An antibody Fv against chromosome partitioning protein ParA

The starting design is an antibody Fv that sits across helices and the C-terminal tail of ParA from Gammaproteobacteria. Structures and binding effects here are computed predictions, with no experimental measurements behind them.

Target: MSIQNIRLLLNQLQDEIRTTDLDPETRRMIEDLEAEVQSVHDIDSDDADRDMDGADTTQIAEQATLLETRFAAEHPTAERVMREIINTLARIGI

Starting design: VH: EVQLVESGGGLVQPGGSLRLSCAASGFTFSDYRMVWVRQAPGKGLEWVAFINSRGNKKYYADTMKGRFTISRDNSKNTLYLQMNSLRAEDTAVYYCTRVVAISADGTVWGQGTLVTVSS VL: DIQMTQSPSSLSASVGDRVTITCSASSSVVLLYWYQQKPGKSPKPWIYRASYLASGVPSRFSGSGSGTDFTLTISSLQPEDFATYYCQHYSGSSSTFGQGTKVEIK

Structure prediction before any mutation:
Amino acid sequence: MSIQNIRLLLNQLQDEIRTTDLDPETRRMIEDLEAEVQSVHDIDSDDADRDMDGADTTQIAEQATLLETRFAAEHPTAERVMREIINTLARIGI
Amino acid sequence: EVQLVESGGGLVQPGGSLRLSCAASGFTFSDYRMVWVRQAPGKGLEWVAFINSRGNKKYYADTMKGRFTISRDNSKNTLYLQMNSLRAEDTAVYYCTRVVAISADGTVWGQGTLVTVSS
Amino acid sequence: DIQMTQSPSSLSASVGDRVTITCSASSSVVLLYWYQQKPGKSPKPWIYRASYLASGVPSRFSGSGSGTDFTLTISSLQPEDFATYYCQHYSGSSSTFGQGTKVEIK
């Protein structure tokens, strides 16, 4: 499993919420997670500088945790996609 | 089965040095960040050091800086802790851990190796 | 660095009792973990991300809390639950453990 699979799941999450009236903070949290995932993945970088270090992976884990909590209460279909994101993060060592 | 087995502990005099090893098996070692945690006899757990999967980023608890060095050899599936200038307060069981932040099921602890620093 | 303070440091309880252990952080944390440790053994992951049970942990255990205040609760204490419990946070590339709570038989 790869970080690219997380990006695909984030796109699926965006599709699931397209018709949902989300508050601005939740939309910002999704955007922050996308940005953090993208910062780990770089087309032109050397491998040495793009390794998942503790700081970046901790922040991804924090942001995913906060999103899961929000969706568990209010958005069952988004929660399902978010849970798959969480499971994929765990499989790649985040 | 995921396993972590520490070795290299023993009795050493103050000011001495030891190198701890942790042999990893049952998973792709090079994909995971690793941590050393220690526990003095009868005391709580203390985080010691972190190393990323590639081995090029390392972080230490403030009390260990300058004396301890974490390293890894991904070709041998082995994590290391080089301990120099040892003191009595470094006496502890040292645990090798594989850490997954998002899920406890991905986190694994070894059995520990005892380091005793005594004159 | 974030300090983690557990309360109580130790407690005595009988089989069947409801037990609550608290963990307070000096500033807000998200990634909060609990470990169970028995004498002579390495710690076992017990609860992760404040409220999710690790595999094999009995349903009488629960975790709750957010921000700075977290709890581990055992709804009906069993003989195998006598152990020391530690909370832990991750923040950035560092981590801190609480000092531990020893649960003893009364």
């Amino acid at each position: 499993m790869s970080i690219q699979n997380i990006r695909l799941l984030l796109n699926q999450l965006q599709d699931e919420i397209r018709t949902t009236d989300l508050d601005p903070e939740t939309r910002r949290m999704i955007e922050d997670l996308e940005a953090e995932v993208q910062s780990v993945h770089d087309i032109d970088s050397d491998d040495a500088d793009r390794d998942m270090d503790g700081a970046d992976t901790t922040q991804i884990a924090e942001q995913a945790t906060l999103l899961e909590t929000r969706f568990a209460a209010e958005h069952p279909t988004a929660e399902r996609v978010m849970r798959e994101i969480i499971n994929t993060l765990a499989r790649i060592g985040i | 089965e995921v396993q972590l087995v520490e070795s290299g502990g023993g009795l050493v005099q103050p000011g001495g040095s030891l190198r701890l090893s942790c042999a990893a098996s049952g998973f792709t070692f090079s994909d995971y960040r690793m941590v050393w945690v220690r526990q003095a006899p009868g005391k709580g757990l203390e985080w010691v050091a972190f190393i990323n999967s590639r081995g090029n980023k390392k972080y230490y608890a403030d009390t260990m800086k300058g004396r301890f060095t974490i390293s890894r050899d991904n070709s041998k599936n082995t994590l290391y802790l080089q301990m120099n200038s040892l003191r009595a307060e470094d006496t502890a069981v040292y645990y090798c851990t594989r850490v997954v932040a998002i899920s406890a099921d991905g986190t694994v602890w070894g059995q520990g190796t005892l380091v005793t620093v005594s004159s | 660095d974030i300090q983690m303070t557990q309360s109580p440091s130790s407690l005595s309880a009988s089989v069947g009792d409801r037990v609550t252990i608290t963990c307070s952080a000096s500033s807000s944390v998200v990634l909060l973990y609990w470990y169970q440790q028995k004498p002579g053994k390495s710690p076992k992951p017990w609860i992760y991300r404040a409220s999710y049970l690790a595999s094999g942990v009995p349903s009488r255990f629960s975790g709750s809390g957010s921000g700075t205040d977290f709890t581990l609760t055992i709804s009906s204490l069993q003989p195998e639950d006598f152990a020391t419990y530690y909370c832990q946070h991750y923040s950035g590339s560092s981590s801190t453990f609480g000092q531990g709570t020893k649960v003893e038989i009364k």

Numbering is sequential along each chain. VH Ala101 and Ile102 hydrogen-bond to the backbone of target Ile94, and Ile102 also rests against target Ala61, Ile86, Leu89 and Ala90. VH Arg33 holds target Thr57, while VL meets the helix bearing target Glu62, Thr65 and Glu68. Each round is compared with the parent sequence, the best design so far.

1. What binding outcome is expected for VH p.Arg33Glu + VL p.Leu31Gln? Result: likely much impaired. In the parent, Arg33 hydrogen-bonds to target Thr57 and Ile94, and Leu31 lies against target Ala61 and Glu62. The variant has no reliable pose. An acid near target Asp53 and the loss of a hydrophobic contact could each contribute.

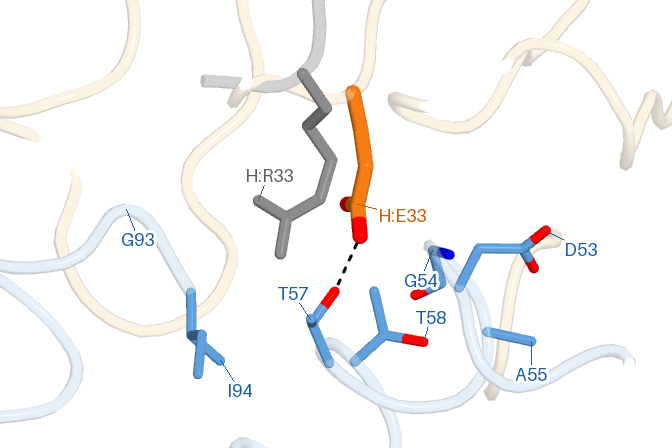
VH p.Arg33Glu near target Asp53, Thr57 and Ile94, with the old side chain gray, the new one orange and target residues blue. These views use one predicted model apiece and draw its polar contacts as dashes; the description keeps to bonds found in a majority of the models.

2. How does VL p.Val30Arg affect binding strength? Result: predicted strength falls sharply. Valine fits against target Glu62, Thr65 and Leu66, whereas arginine leaves the model without a dependable placement. Despite the nearby glutamate, this spot probably prefers compact nonpolar packing to a long, charged side chain.

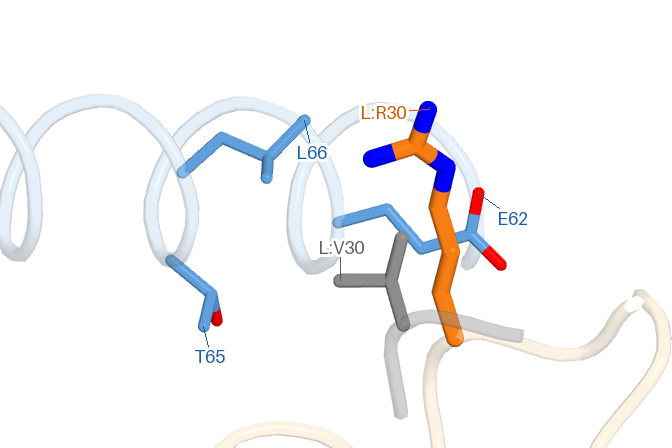
VL p.Val30Arg with target Glu62, Thr65 and Leu66.

3. True or false: VH p.Asp31Glu + VH p.Ser103Gly + VL p.Arg49His binds about as well as the parent? Result: false; predicted binding is far worse. No convincing complex emerges. Both VH residues only graze the target, but Arg49 contacts target Thr65 and forms a salt bridge with Glu68. The shorter, mostly neutral histidine is therefore the main suspect, though it is not tested alone.

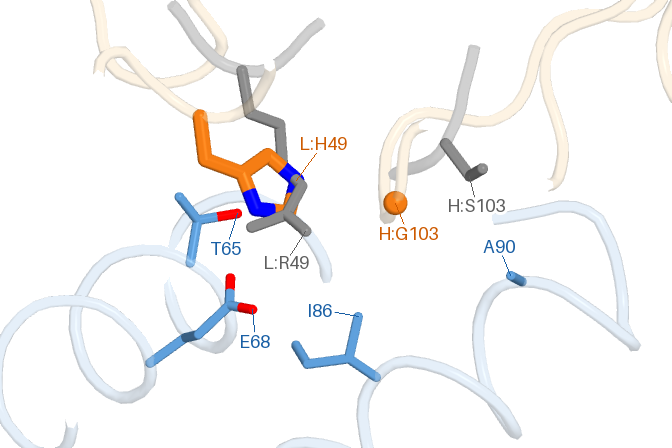
VL p.Arg49His and VH p.Ser103Gly with target Thr65, Glu68, Ile86 and Ala90.

4. Does VL p.Val30Pro + VL p.Gly92Leu leave affinity intact? Result: no, predicted affinity drops steeply. The parent has Val30 against the target helix and the Gly92 backbone hydrogen-bonded to target Thr58; the variant's pose is uncertain. Proline may distort CDR-L1, or leucine may crowd CDR-L3.

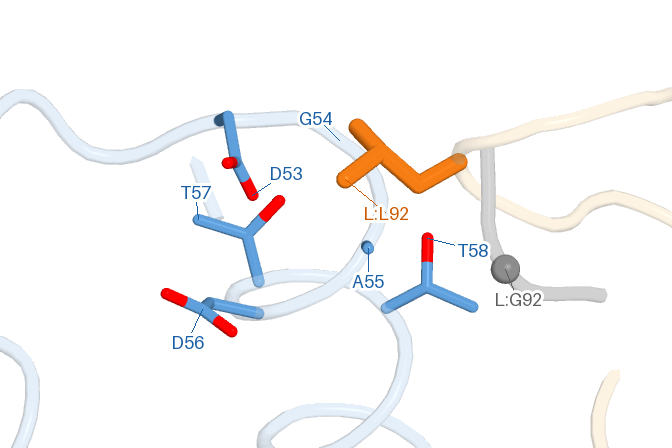
VL p.Gly92Leu near target Thr57 and Thr58, with the variant laid onto the parent's pose.

5. Does VH p.Tyr32Arg + VH p.Arg54Ile + VH p.Tyr59Leu tighten or loosen the modelled complex? Result: neither, to any clear degree. Arg32 inherits the contact with target Gly93, Ile54 settles against target Asp51, and Leu59 gives up a faint touch on target Asp53. VH Val100 loses target Ala90, and VL Gly92 its hydrogen bond. The parent stays.

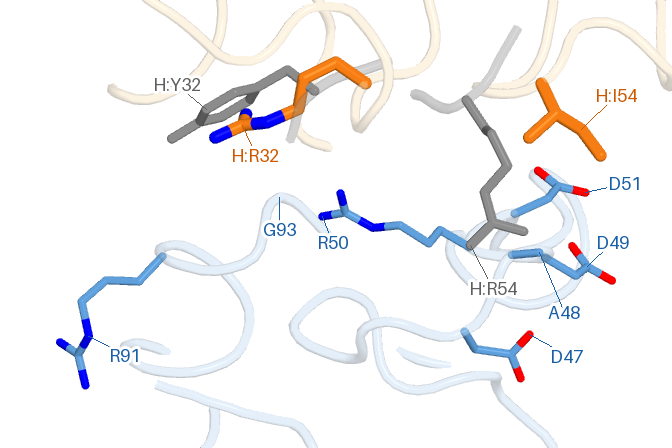
VH p.Arg54Ile and VH p.Tyr32Arg with target Asp51, Arg91 and Gly93.

6. What is expected of VH p.Ile102Leu + VL p.Tyr52Arg? Result: binding is likely improved. Leu102 keeps all of isoleucine's contacts. Arg52 turns a hydrogen bond to target Glu68 into a salt bridge, although it lies near the like charge of target Arg83. Better charge pairing or a subtly better leucine fit could be responsible. Both enter the parent sequence.

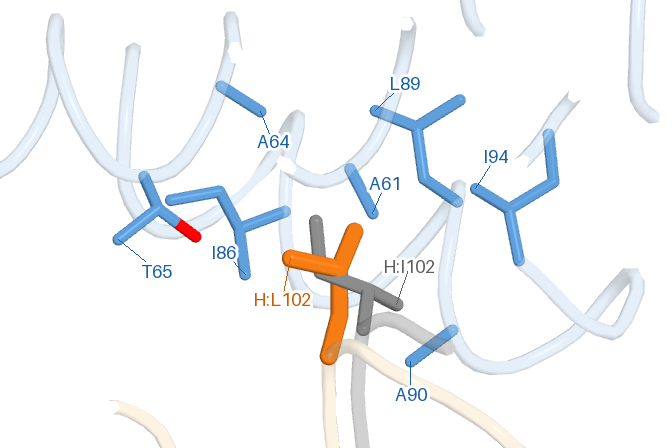
VH p.Ile102Leu among target Ala61, Ile86, Leu89, Ala90 and Ile94.

7. How does VH p.Ala101Ile + VH p.Ser103Asp + VL p.Tyr90Phe affect binding strength? Result: predicted strength is essentially unaffected. Ile101 keeps the backbone bond and adds packing against target Thr58 and Ala61, but VH Val100 loses target Gly93, perhaps offsetting that gain. Asp103 and Phe90 remain marginal contacts. None is kept.

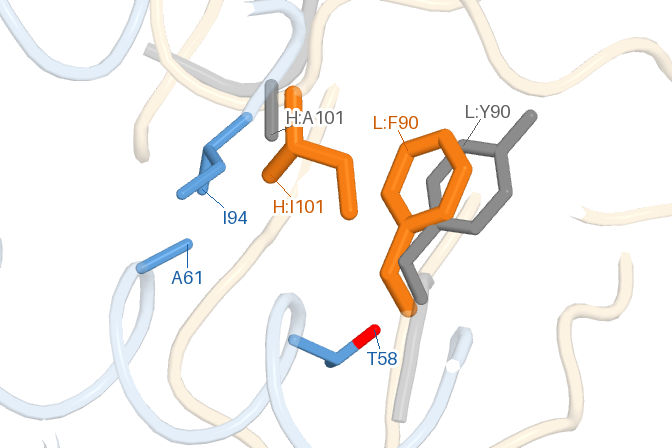
VH p.Ala101Ile and VL p.Tyr90Phe with target Thr58, Ala61 and Ile94.

8. True or false: VH p.Arg54Gly and the parent bind about equally? Result: true, as predicted. In this parent, Arg54 touches target Ile43 and pairs with Asp51. Glycine loses both, VH Arg33 drops a hydrogen bond to target Thr58, and VH Phe50 gains contact with target Gly54. The salt bridge seems dispensable, but the parent stays.

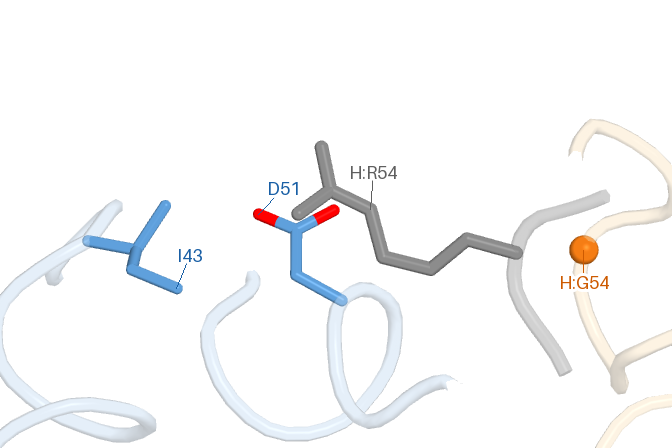
VH p.Arg54Gly with target Ile43 and Asp51.

9. Does VH p.Val99Trp + VH p.Gly106Gln + VL p.Tyr90Phe leave affinity intact? Result: predicted affinity actually increases. Trp99 and Phe90 only brush the target, like their predecessors, and Gln106 newly grazes target Ala90. VH Arg33 trades its bond to target Thr58 for one to the Gly93 backbone, and VH Leu102 loses target Ala90. These contacts do not explain the gain. All three changes carry forward.

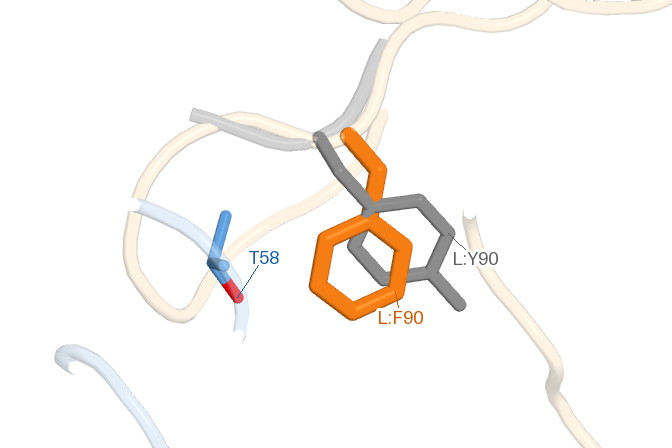
VL p.Tyr90Phe beside target Thr58.

10. Does VL p.Leu31Trp tighten or loosen the modelled complex? Result: it loosens it greatly. Leucine lies against target Ala61 and Glu62, but with tryptophan no trustworthy pose remains. The large ring probably cannot fit against this helix face.

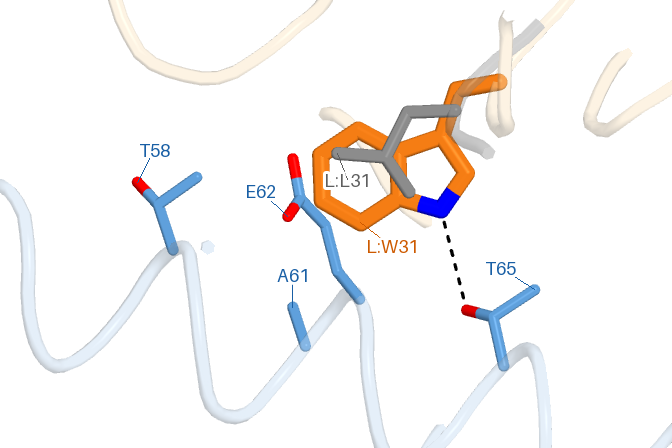
VL p.Leu31Trp with target Thr58, Ala61, Glu62 and Thr65.

11. What is expected of VH p.Arg33Ile + VH p.Ala101Ile? Result: binding is likely impaired. Ile33 cannot make arginine's hydrogen bond to target Gly93 and only skims Thr57. Ile101 adds packing on target Thr57 and Ala61, while VH Val100 loses target Gly93 and VL Arg52 loses a salt bridge to target Glu79. Since Ile101 was tolerated in round 7, position 33 is the likelier cause.

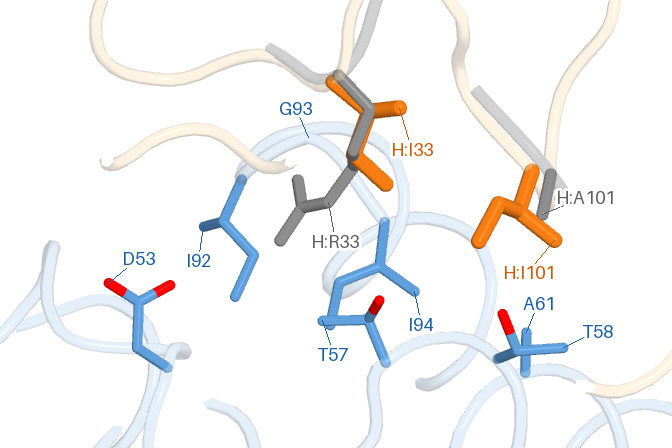
VH p.Arg33Ile and VH p.Ala101Ile with target Thr57, Ala61, Gly93 and Ile94.

12. How does VH p.Arg33Asn + VL p.Val30Leu + VL p.Arg52Tyr affect binding strength? Result: predicted strength barely moves. Asn33 hydrogen-bonds to target Thr57, suggesting that a neutral polar group can serve here. Leu30 keeps target Glu62 and Leu66 but not Thr65. Tyr52 replaces the salt bridges with a hydrogen bond and packing at target Glu68. Small gains and losses elsewhere may balance, and the parent stays.

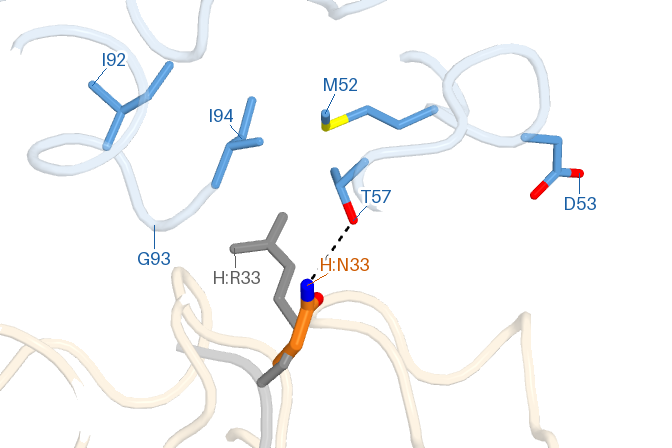
VH p.Arg33Asn with target Asp53, Thr57 and Gly93.

13. True or false: VH p.Phe50Pro + VL p.Arg49Tyr + VL p.Phe90Asn binds about as well as the parent? Result: false; predicted binding is much worse. Tyr49 still lies against target Thr65 and Ile86 but loses the Glu68 salt bridge. Pro50 loses target Gly54 and may disturb its own strand, while Asn90 stays marginal. Hydrogen bonds from VH Arg33 and VL Gly92 also vanish, so no single cause is established.

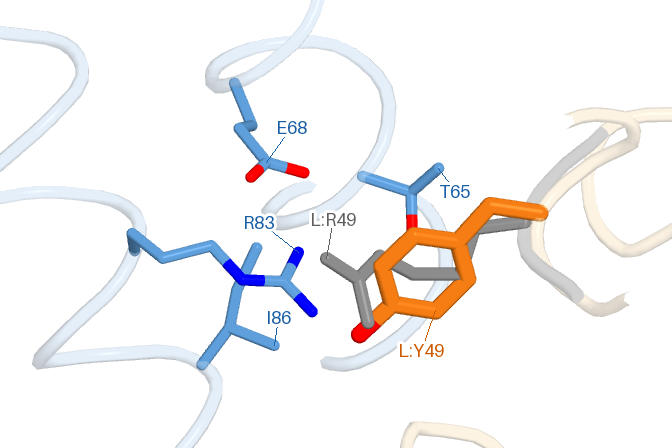
VL p.Arg49Tyr with target Thr65, Glu68, Arg83 and Ile86.

14. Does VH p.Arg54Gly leave the current parent's affinity intact? Result: yes, predicted affinity holds. Arg54 now only brushes target Asp47, Asp51 and Asp53, and glycine just grazes target Arg50. As in round 8, this side chain seems to contribute little. The change is not kept.

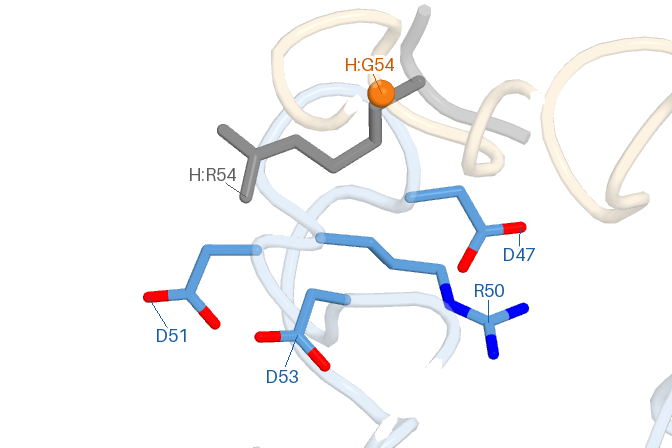
VH p.Arg54Gly with target Asp47, Arg50, Asp51 and Asp53.

15. Does VH p.Ala101Phe tighten or loosen the modelled complex? Result: it tightens it. Phe101 preserves the backbone bond to target Ile94 and adds packing against Thr57, Thr58 and Ala61, although VH Val100 loses target Gly93. The ring probably fills space that alanine leaves empty and isoleucine covers only partly. The change is kept.

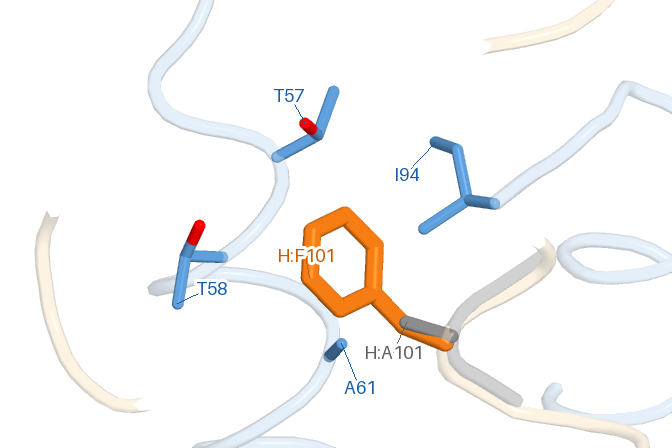
VH p.Ala101Phe with target Thr57, Thr58, Ala61 and Ile94.

The best design overall carries VH p.Val99Trp + p.Ala101Phe + p.Ile102Leu + p.Gly106Gln and VL p.Tyr52Arg + p.Tyr90Phe. It is predicted to bind far better than the start, with moderate confidence in its interface.

Final design: VH: EVQLVESGGGLVQPGGSLRLSCAASGFTFSDYRMVWVRQAPGKGLEWVAFINSRGNKKYYADTMKGRFTISRDNSKNTLYLQMNSLRAEDTAVYYCTRWVFLSADQTVWGQGTLVTVSS VL: DIQMTQSPSSLSASVGDRVTITCSASSSVVLLYWYQQKPGKSPKPWIYRASRLASGVPSRFSGSGSGTDFTLTISSLQPEDFATYYCQHFSGSSSTFGQGTKVEIK

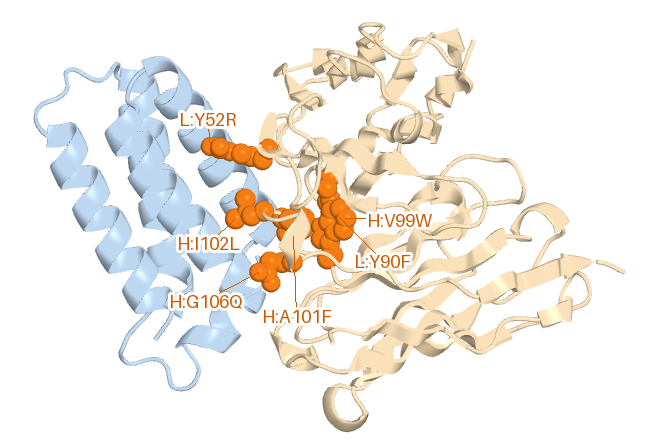
The final complex, with the target pale blue, the binder pale orange and side chains that differ from the start as orange spheres.

What does this target want? The predictions favor a CDR-H3 whose backbone pairs with target Ile94, with an aromatic ring at VH 101 over target Thr57, Thr58 and Ala61, and a branched hydrophobe at VH 102 against target Ala61, Ile86 and Leu89. They favor modest aliphatic side chains at VL 30 and 31, and arginine at VL 49 facing target Glu68. VL 52 can reach that glutamate with arginine or tyrosine. VH 33 appears to need a hydrogen-bond donor near target Thr57, while VH 54 is permissive.

The clearest things to avoid are arginine at VL 30 and tryptophan at VL 31. Combined changes also caution against replacing VL Arg49 or Gly92, putting an acidic or nonpolar residue at VH 33, and placing proline at VL 30 or VH 50.